Researcher: A tryptophan stands out in the helical site on this target, a tryptophanase from Mycobacterium. The binder is a nanobody, and both chains are numbered sequentially.

Target: MVHDEELKLAWALAGFAEPYLNTVERTNIHVRIGVGETFSAICSLITRIVREGAPLPADLVAALTDWLHGYAGTEDEPRLRELIDHMKSAVRHTPTTPSERDYRWG

Starting binder: QVQLQESGGGLVQPGGSLRLSCAASGSISSDDIVGWYRQAPGKQREPVAISLSDSLPIYAEPVKGRFTISRDNAQNKVYLQMNSLKPEDTAVYYCWLLEQSLLTSSWGQGTQVTVSS

This is the structural model for those sequences.
Amino acid sequence: MVHDEELKLAWALAGFAEPYLNTVERTNIHVRIGVGETFSAICSLITRIVREGAPLPADLVAALTDWLHGYAGTEDEPRLRELIDHMKSAVRHTPTTPSERDYRWG
Amino acid sequence: QVQLQESGGGLVQPGGSLRLSCAASGSISSDDIVGWYRQAPGKQREPVAISLSDSLPIYAEPVKGRFTISRDNAQNKVYLQMNSLKPEDTAVYYCWLLEQSLLTSSWGQGTQVTVSS
């Protein structure tokens, strides 16, 4: 149940991050999602979306917020909350220039 | 690998409508993810609409309420209905398919949409 919603979220994020991923990065993300490493894939995608200033629809930001509630109290939750909060700010206005220098995987 | 071919682009006045079609050379499974992206001159390609298997489609904010993605898996086609078109919708539109069983994606060659008086 939680994993199924996480899988859908991962694929949606991969689609919206697609323009910022090169072929190697895209393949790595797709494989990770396909083998069920959805949490780590989402973390990588969130990081990339924030770094690039990629526009993300409000529905997806809301879904990420709800998703994070399932990880309350975990070691990763404060970092992820900070990134998602940054996305909420970016939705209200567009960043001027995305970074092109970081192709690291999340 | 599935080949994708878009059609239905063209010149339209602001406020007009267009329906884009995307024909796939192979079967589109209900598990596959389909989408439309666009790229305006001098800009990075951006997602427009993404359809997951059993979820409501997800739209980029600028097109929400005006564009509708749909698919006809029996005919191996994906559609984008574009209403209330604006000059800022001018772009090359690309069909996209991710085959979940193969974890591979395919792109069409694009169709030009121009919204101008």

Modeller: Every structure and change in binding here comes from computation, not measurement.

Researcher: The first design has I58→M and L103→I. In CDR2, I58 rests on target F16; in CDR3, L103 meets target W11 and G34. Where does it land relative to the start?

Modeller: Far below in predicted binding, with no reliable pose. Both replacements are hydrophobic, so shape may matter. The start remains the running best.

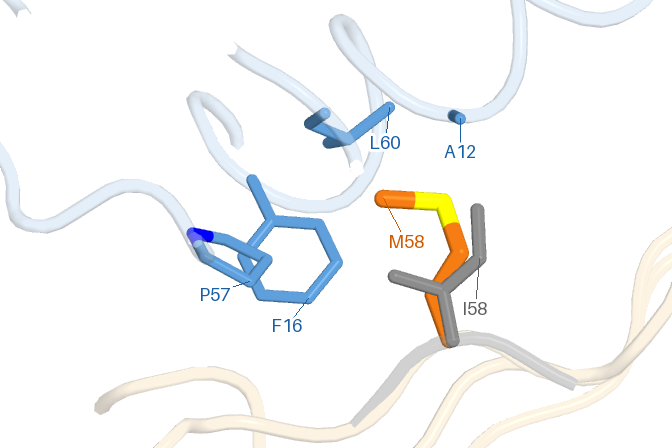
I58→M on the earlier pose near target F16 and L60, with old side chains gray, new ones orange and target residues blue. The close-ups each come from a single predicted structure, whose polar contacts are dashed; a bond that most other predictions lack is treated as absent in the text.

Researcher: Does L52→I with I58→R reduce affinity? L52, in CDR2, lies against target K8, and I58 against F16.

Modeller: Yes, predicted affinity drops sharply, and the placement is uncertain. Arginine's charge may suit the phenylalanine surface poorly, though either mutation could be responsible.

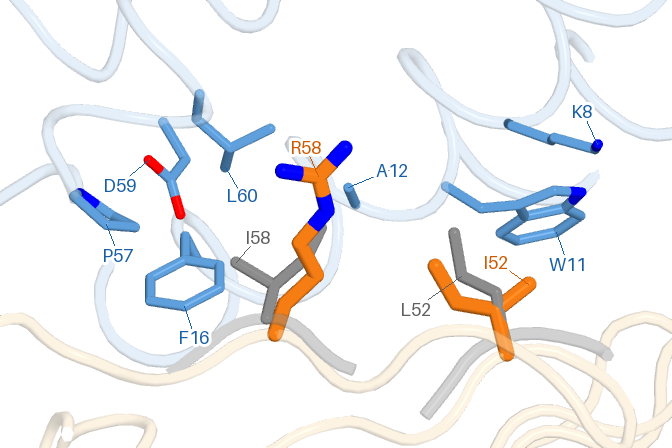
L52→I and I58→R on the earlier pose, near target K8 and F16.

Researcher: Tell me if L52→V with L103→V compromises binding. Those leucines touch target K8, and W11 and G34, respectively.

Modeller: It doesn't; predicted binding strengthens, and both carry forward. V52 meets target K8, W11 and A12, V103 shifts to H30 and V31, and binder Q100 gains a hydrogen bond to W11. Shorter side chains may let the loops settle closer.

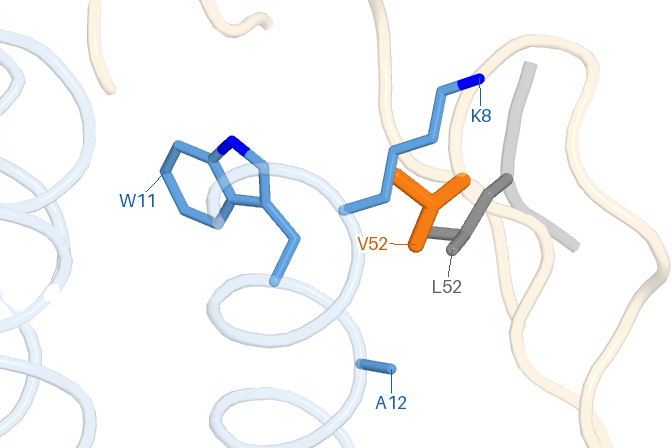
L52→V beside target K8, W11 and A12.

Researcher: Do D31→G, V52→A and L56→P make a weaker binder? V52 touches target K8, W11 and A12; D31 in CDR1 and L56 in CDR2 have no lasting contacts.

Modeller: Yes, much weaker by prediction, with no dependable pose. Alanine may leave a gap, while glycine and proline could reshape the loops.

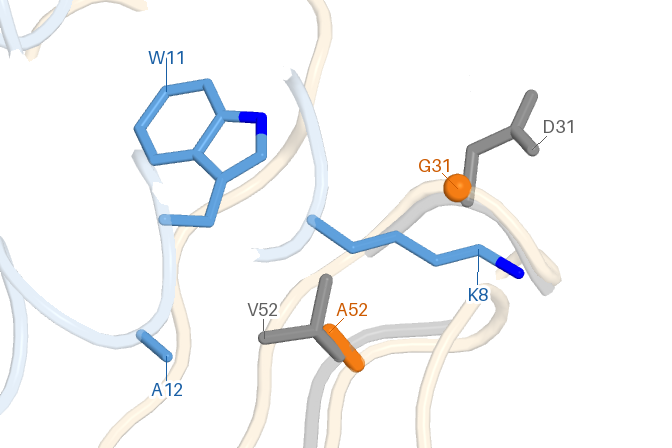
V52→A and D31→G on the earlier pose, with target K8, W11 and A12.

Researcher: Where do I50→N, S55→W and Y59→F land together? In CDR2, I50 covers target G15 and F16, S55 hydrogen-bonds to K8, and Y59 grazes F16 and P57.

Modeller: Far below the running best, with no clear predicted pose. Asparagine puts a polar group on a nonpolar patch and tryptophan removes serine's hydroxyl; either could hurt.

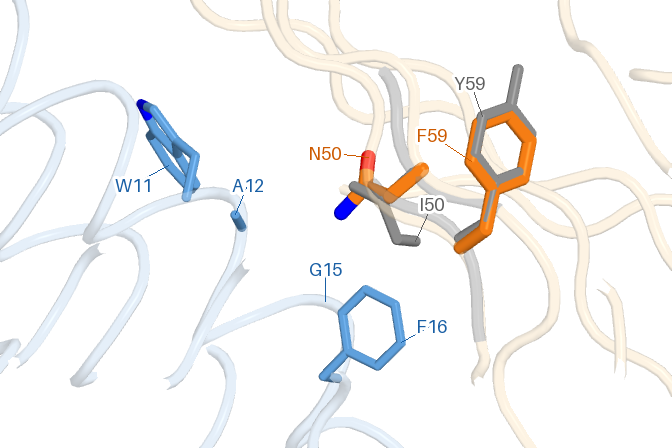
I50→N and Y59→F on the earlier pose, with target G15 and F16.

Researcher: Does I33→M with V103→A reduce affinity? I33, in CDR1, leans on target W11, and V103 on H30 and V31.

Modeller: Yes, modelled affinity falls steeply. M33 still touches W11, and A103 meets W11 and H30. But binder Y37 loses its packing on target E18, V52 leaves W11, and S55 loses its bond to K8, suggesting that changes around the tryptophan unsettle the wider interface.

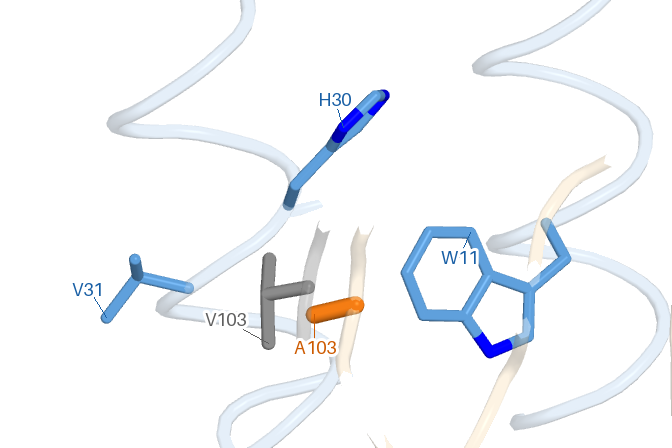
V103→A with target W11, H30 and V31.

Researcher: Tell me if I50→Q, S55→T and Q100→K compromise binding. I50 covers target G15 and F16, S55 bonds to K8, and Q100, in CDR3, lies against W11 and bonds to it.

Modeller: Yes, predicted binding suffers badly, and no pose is convincing. A polar amide at 50 is again a suspect, though again not tested alone.

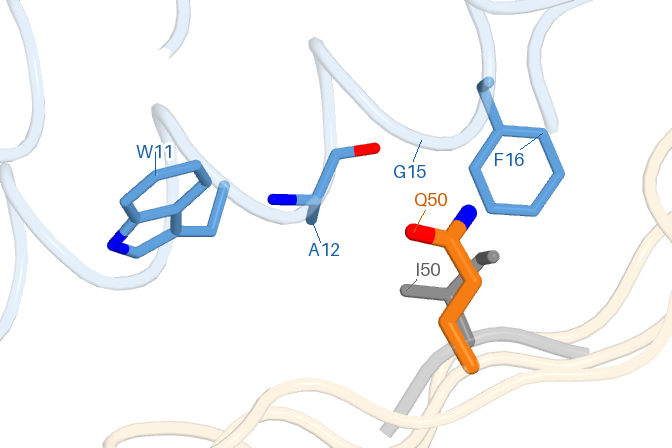
I50→Q on the earlier pose, near target G15 and F16.

Researcher: Do S55→D, I58→D and V103→T weaken it? S55 bonds to target K8, I58 now touches F16, P57 and L60, and V103 meets H30 and V31.

Modeller: Yes, it is predicted to be far weaker, without a settled pose. Aspartate at 55 might pair with K8, but burying another against the hydrophobic patch would probably be costly.

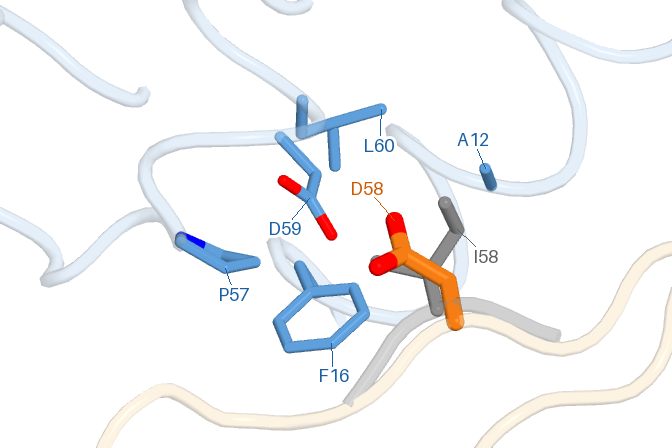
I58→D on the earlier pose, near target F16, P57, D59 and L60.

Researcher: Where does S53→I with L98→A land? S53, in CDR2, brushes target K8; L98, in CDR3, sits against W11 and H30.

Modeller: Far below the running best in the predictions, its placement unresolved. Alanine may be too small to cover the tryptophan, or isoleucine may crowd CDR2.

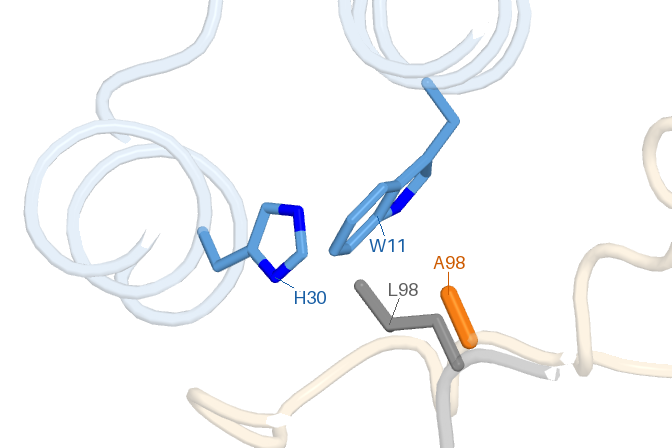
L98→A with target W11 and H30.

Researcher: Do I33→Y, D54→Y and L98→F reduce affinity? I33 touches target W11, L98 touches W11 and H30, and D54, in CDR2, now has no stable partner.

Modeller: Yes, computed affinity drops greatly, with no trustworthy pose. Aromatic rings can stack on tryptophan, but these may overcrowd it.

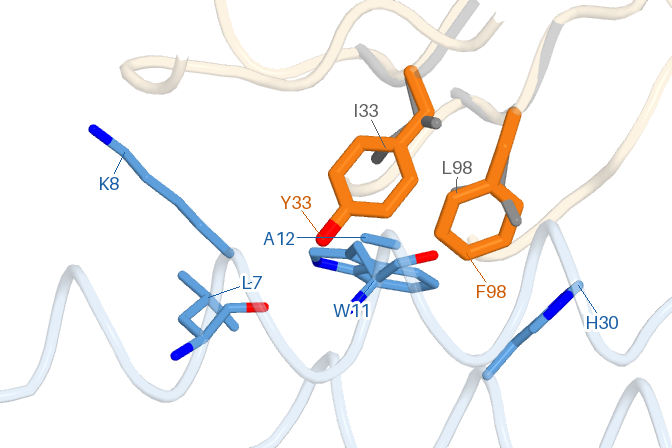
L98→F and I33→Y on the earlier pose, near target W11 and H30.

Researcher: Tell me if S55→I with L98→I compromises binding. S55 bonds to target K8, and L98 meets W11 and H30.

Modeller: Yes, severely by prediction, leaving the pose in doubt. Isoleucine cannot make serine's side-chain hydrogen bond, and its shape may fit poorly at 98.

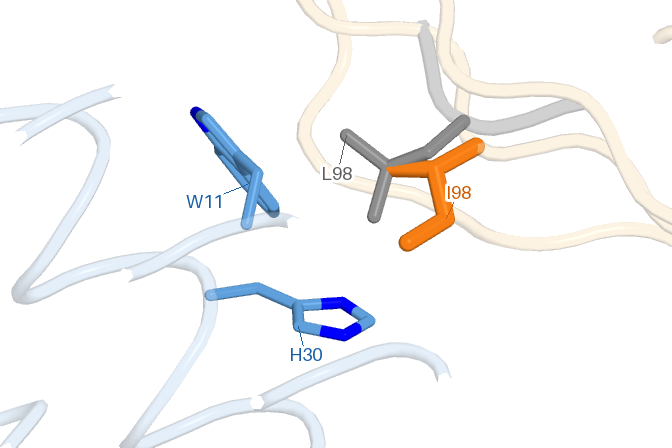
L98→I with target W11 and H30.

Researcher: Do I58→Y, L98→V and E99→S make a weaker binder? I58 touches target F16, P57 and L60, L98 touches W11 and H30, and E99, in CDR3, makes no lasting contact.

Modeller: Not weaker; predicted to be stronger, and all three carry forward. Y58 keeps isoleucine's partners and adds target A12 and D59. V98 retains W11, while S99 stays unengaged. Binder W96 gains contact with target G15, though binder R45 loses its salt bridge to E18. Tyrosine's broad ring plausibly fills the patch better, but its contribution isn't isolated.

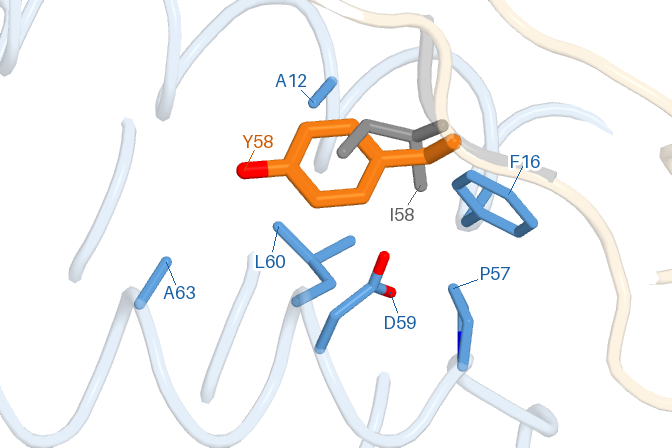
I58→Y with target A12, F16, P57, D59 and L60.

Researcher: Where does S55→G with Y58→K land? S55 bonds to target K8, and Y58 spans the patch from A12 and F16 to L60.

Modeller: Far below the running best, with no firm predicted pose. Lysine could reach target D59 but probably cannot replace the ring's packing, and glycine may loosen the loop.

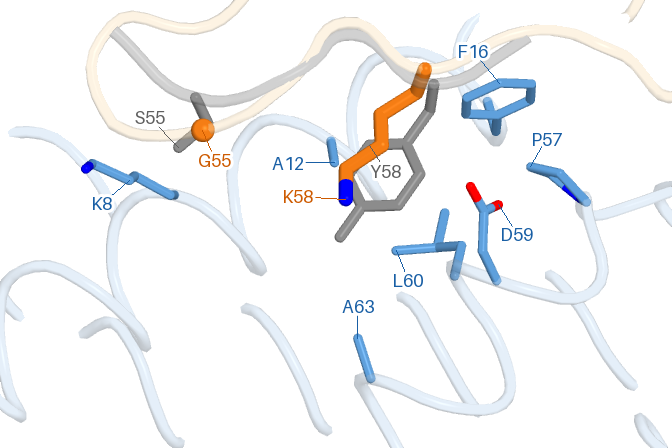
Y58→K and S55→G on the earlier pose, near target K8, F16 and D59.

Researcher: Does Q100→R with V103→L reduce affinity? Q100 bonds to target W11, and V103 meets H30 and V31.

Modeller: Yes, expected affinity falls a long way, and the pose is uncertain. Leucine was tolerated in the start, which points toward arginine, although the surroundings have since changed.

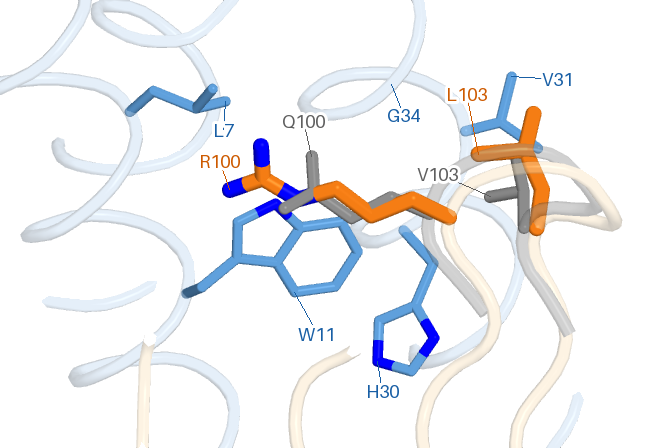
Q100→R and V103→L on the earlier pose, near target W11, H30 and V31.

Researcher: Tell me if Y59→D alone compromises binding. This binder tyrosine only skims target F16 and P57.

Modeller: Yes, predicted binding is heavily compromised, with no credible pose. Such light contacts don't explain that; the ring may support the nanobody's own structure.

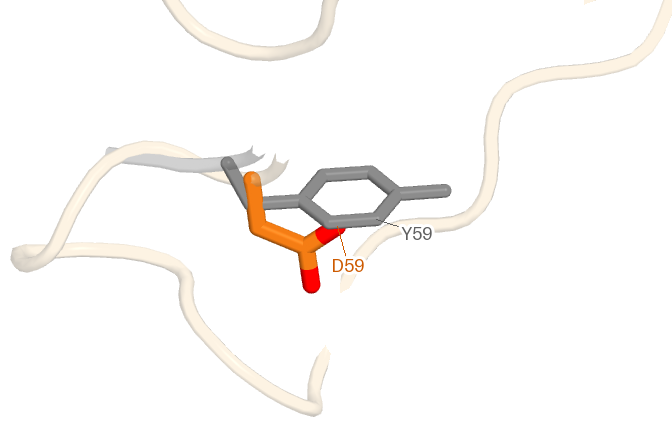
Binder Y59→D on the earlier pose, with no target residue close enough to draw.

Researcher: Does S55→M with Y58→A weaken it? S55 bonds to target K8, and Y58 covers F16 and its neighbours.

Modeller: Yes, the prediction is far weaker, and no placement is secure. Losing the ring probably uncovers the patch, while methionine lacks serine's hydroxyl.

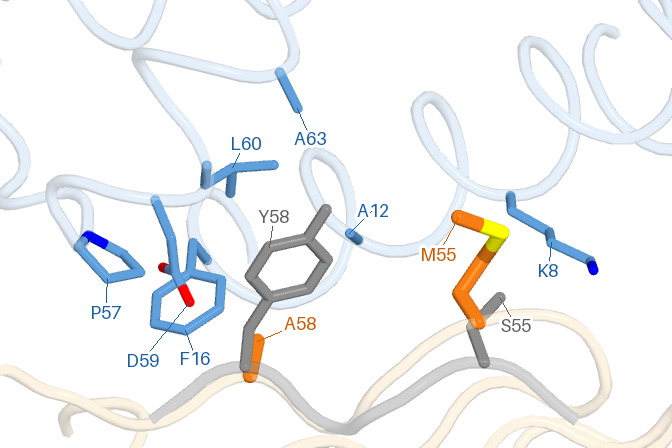
Y58→A and S55→M on the earlier pose, near target K8, F16 and L60.

Researcher: Where does P57→K land? This proline is the binder's, in CDR2, and makes no stable target contact.

Modeller: Above the running best in predicted binding, so it is kept. K57 only brushes target D59. Binder R45 regains its salt bridge to E18, while approaching the like-charged target R26. Charge attraction or a freer backbone might help, but the contacts don't settle why.

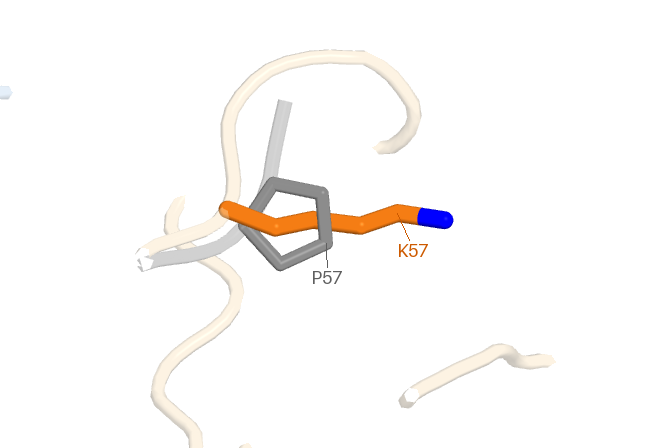
Binder P57→K, with no target residue close enough to draw.

Researcher: Which design is best overall?

Modeller: That one, combining L52→V, P57→K, I58→Y, L98→V, E99→S and L103→V. It is predicted to bind far better than the start, with a confidently modelled interface.

Final binder: QVQLQESGGGLVQPGGSLRLSCAASGSISSDDIVGWYRQAPGKQREPVAISVSDSLKYYAEPVKGRFTISRDNAQNKVYLQMNSLKPEDTAVYYCWLVSQSLVTSSWGQGTQVTVSS

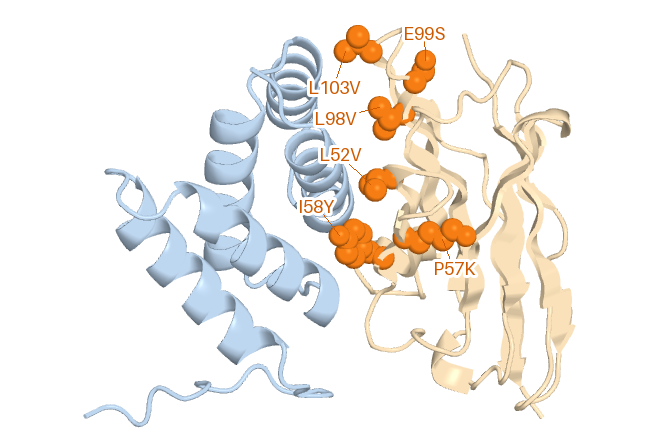
The final complex, with the target pale blue, the binder pale orange and mutated side chains as orange spheres.

Researcher: What does this target want from a binder?

Modeller: The predictions favor compact aliphatic side chains around target W11, from binder I33, V52 and V98, with Q100 supplying a hydrogen bond. Around target F16 they favor hydrophobic cover from P47, I50 and the ring of Y58. The framework contributes throughout: binder Y37, Q44 and E61 hydrogen-bond to the backbone of target G15, P19 and A58, respectively, while binder R45 and K64 form salt bridges with target E18 and D59.

They also favor binder K57, Y59, S55 and V103, although none is a firm contact in the final model. They disfavor aspartate at 59 and, less certainly because these mutations came in groups, polar amides at 50, charge at 58, positive charge at 100, added aromatics beside target W11, and trimming packed side chains to alanine.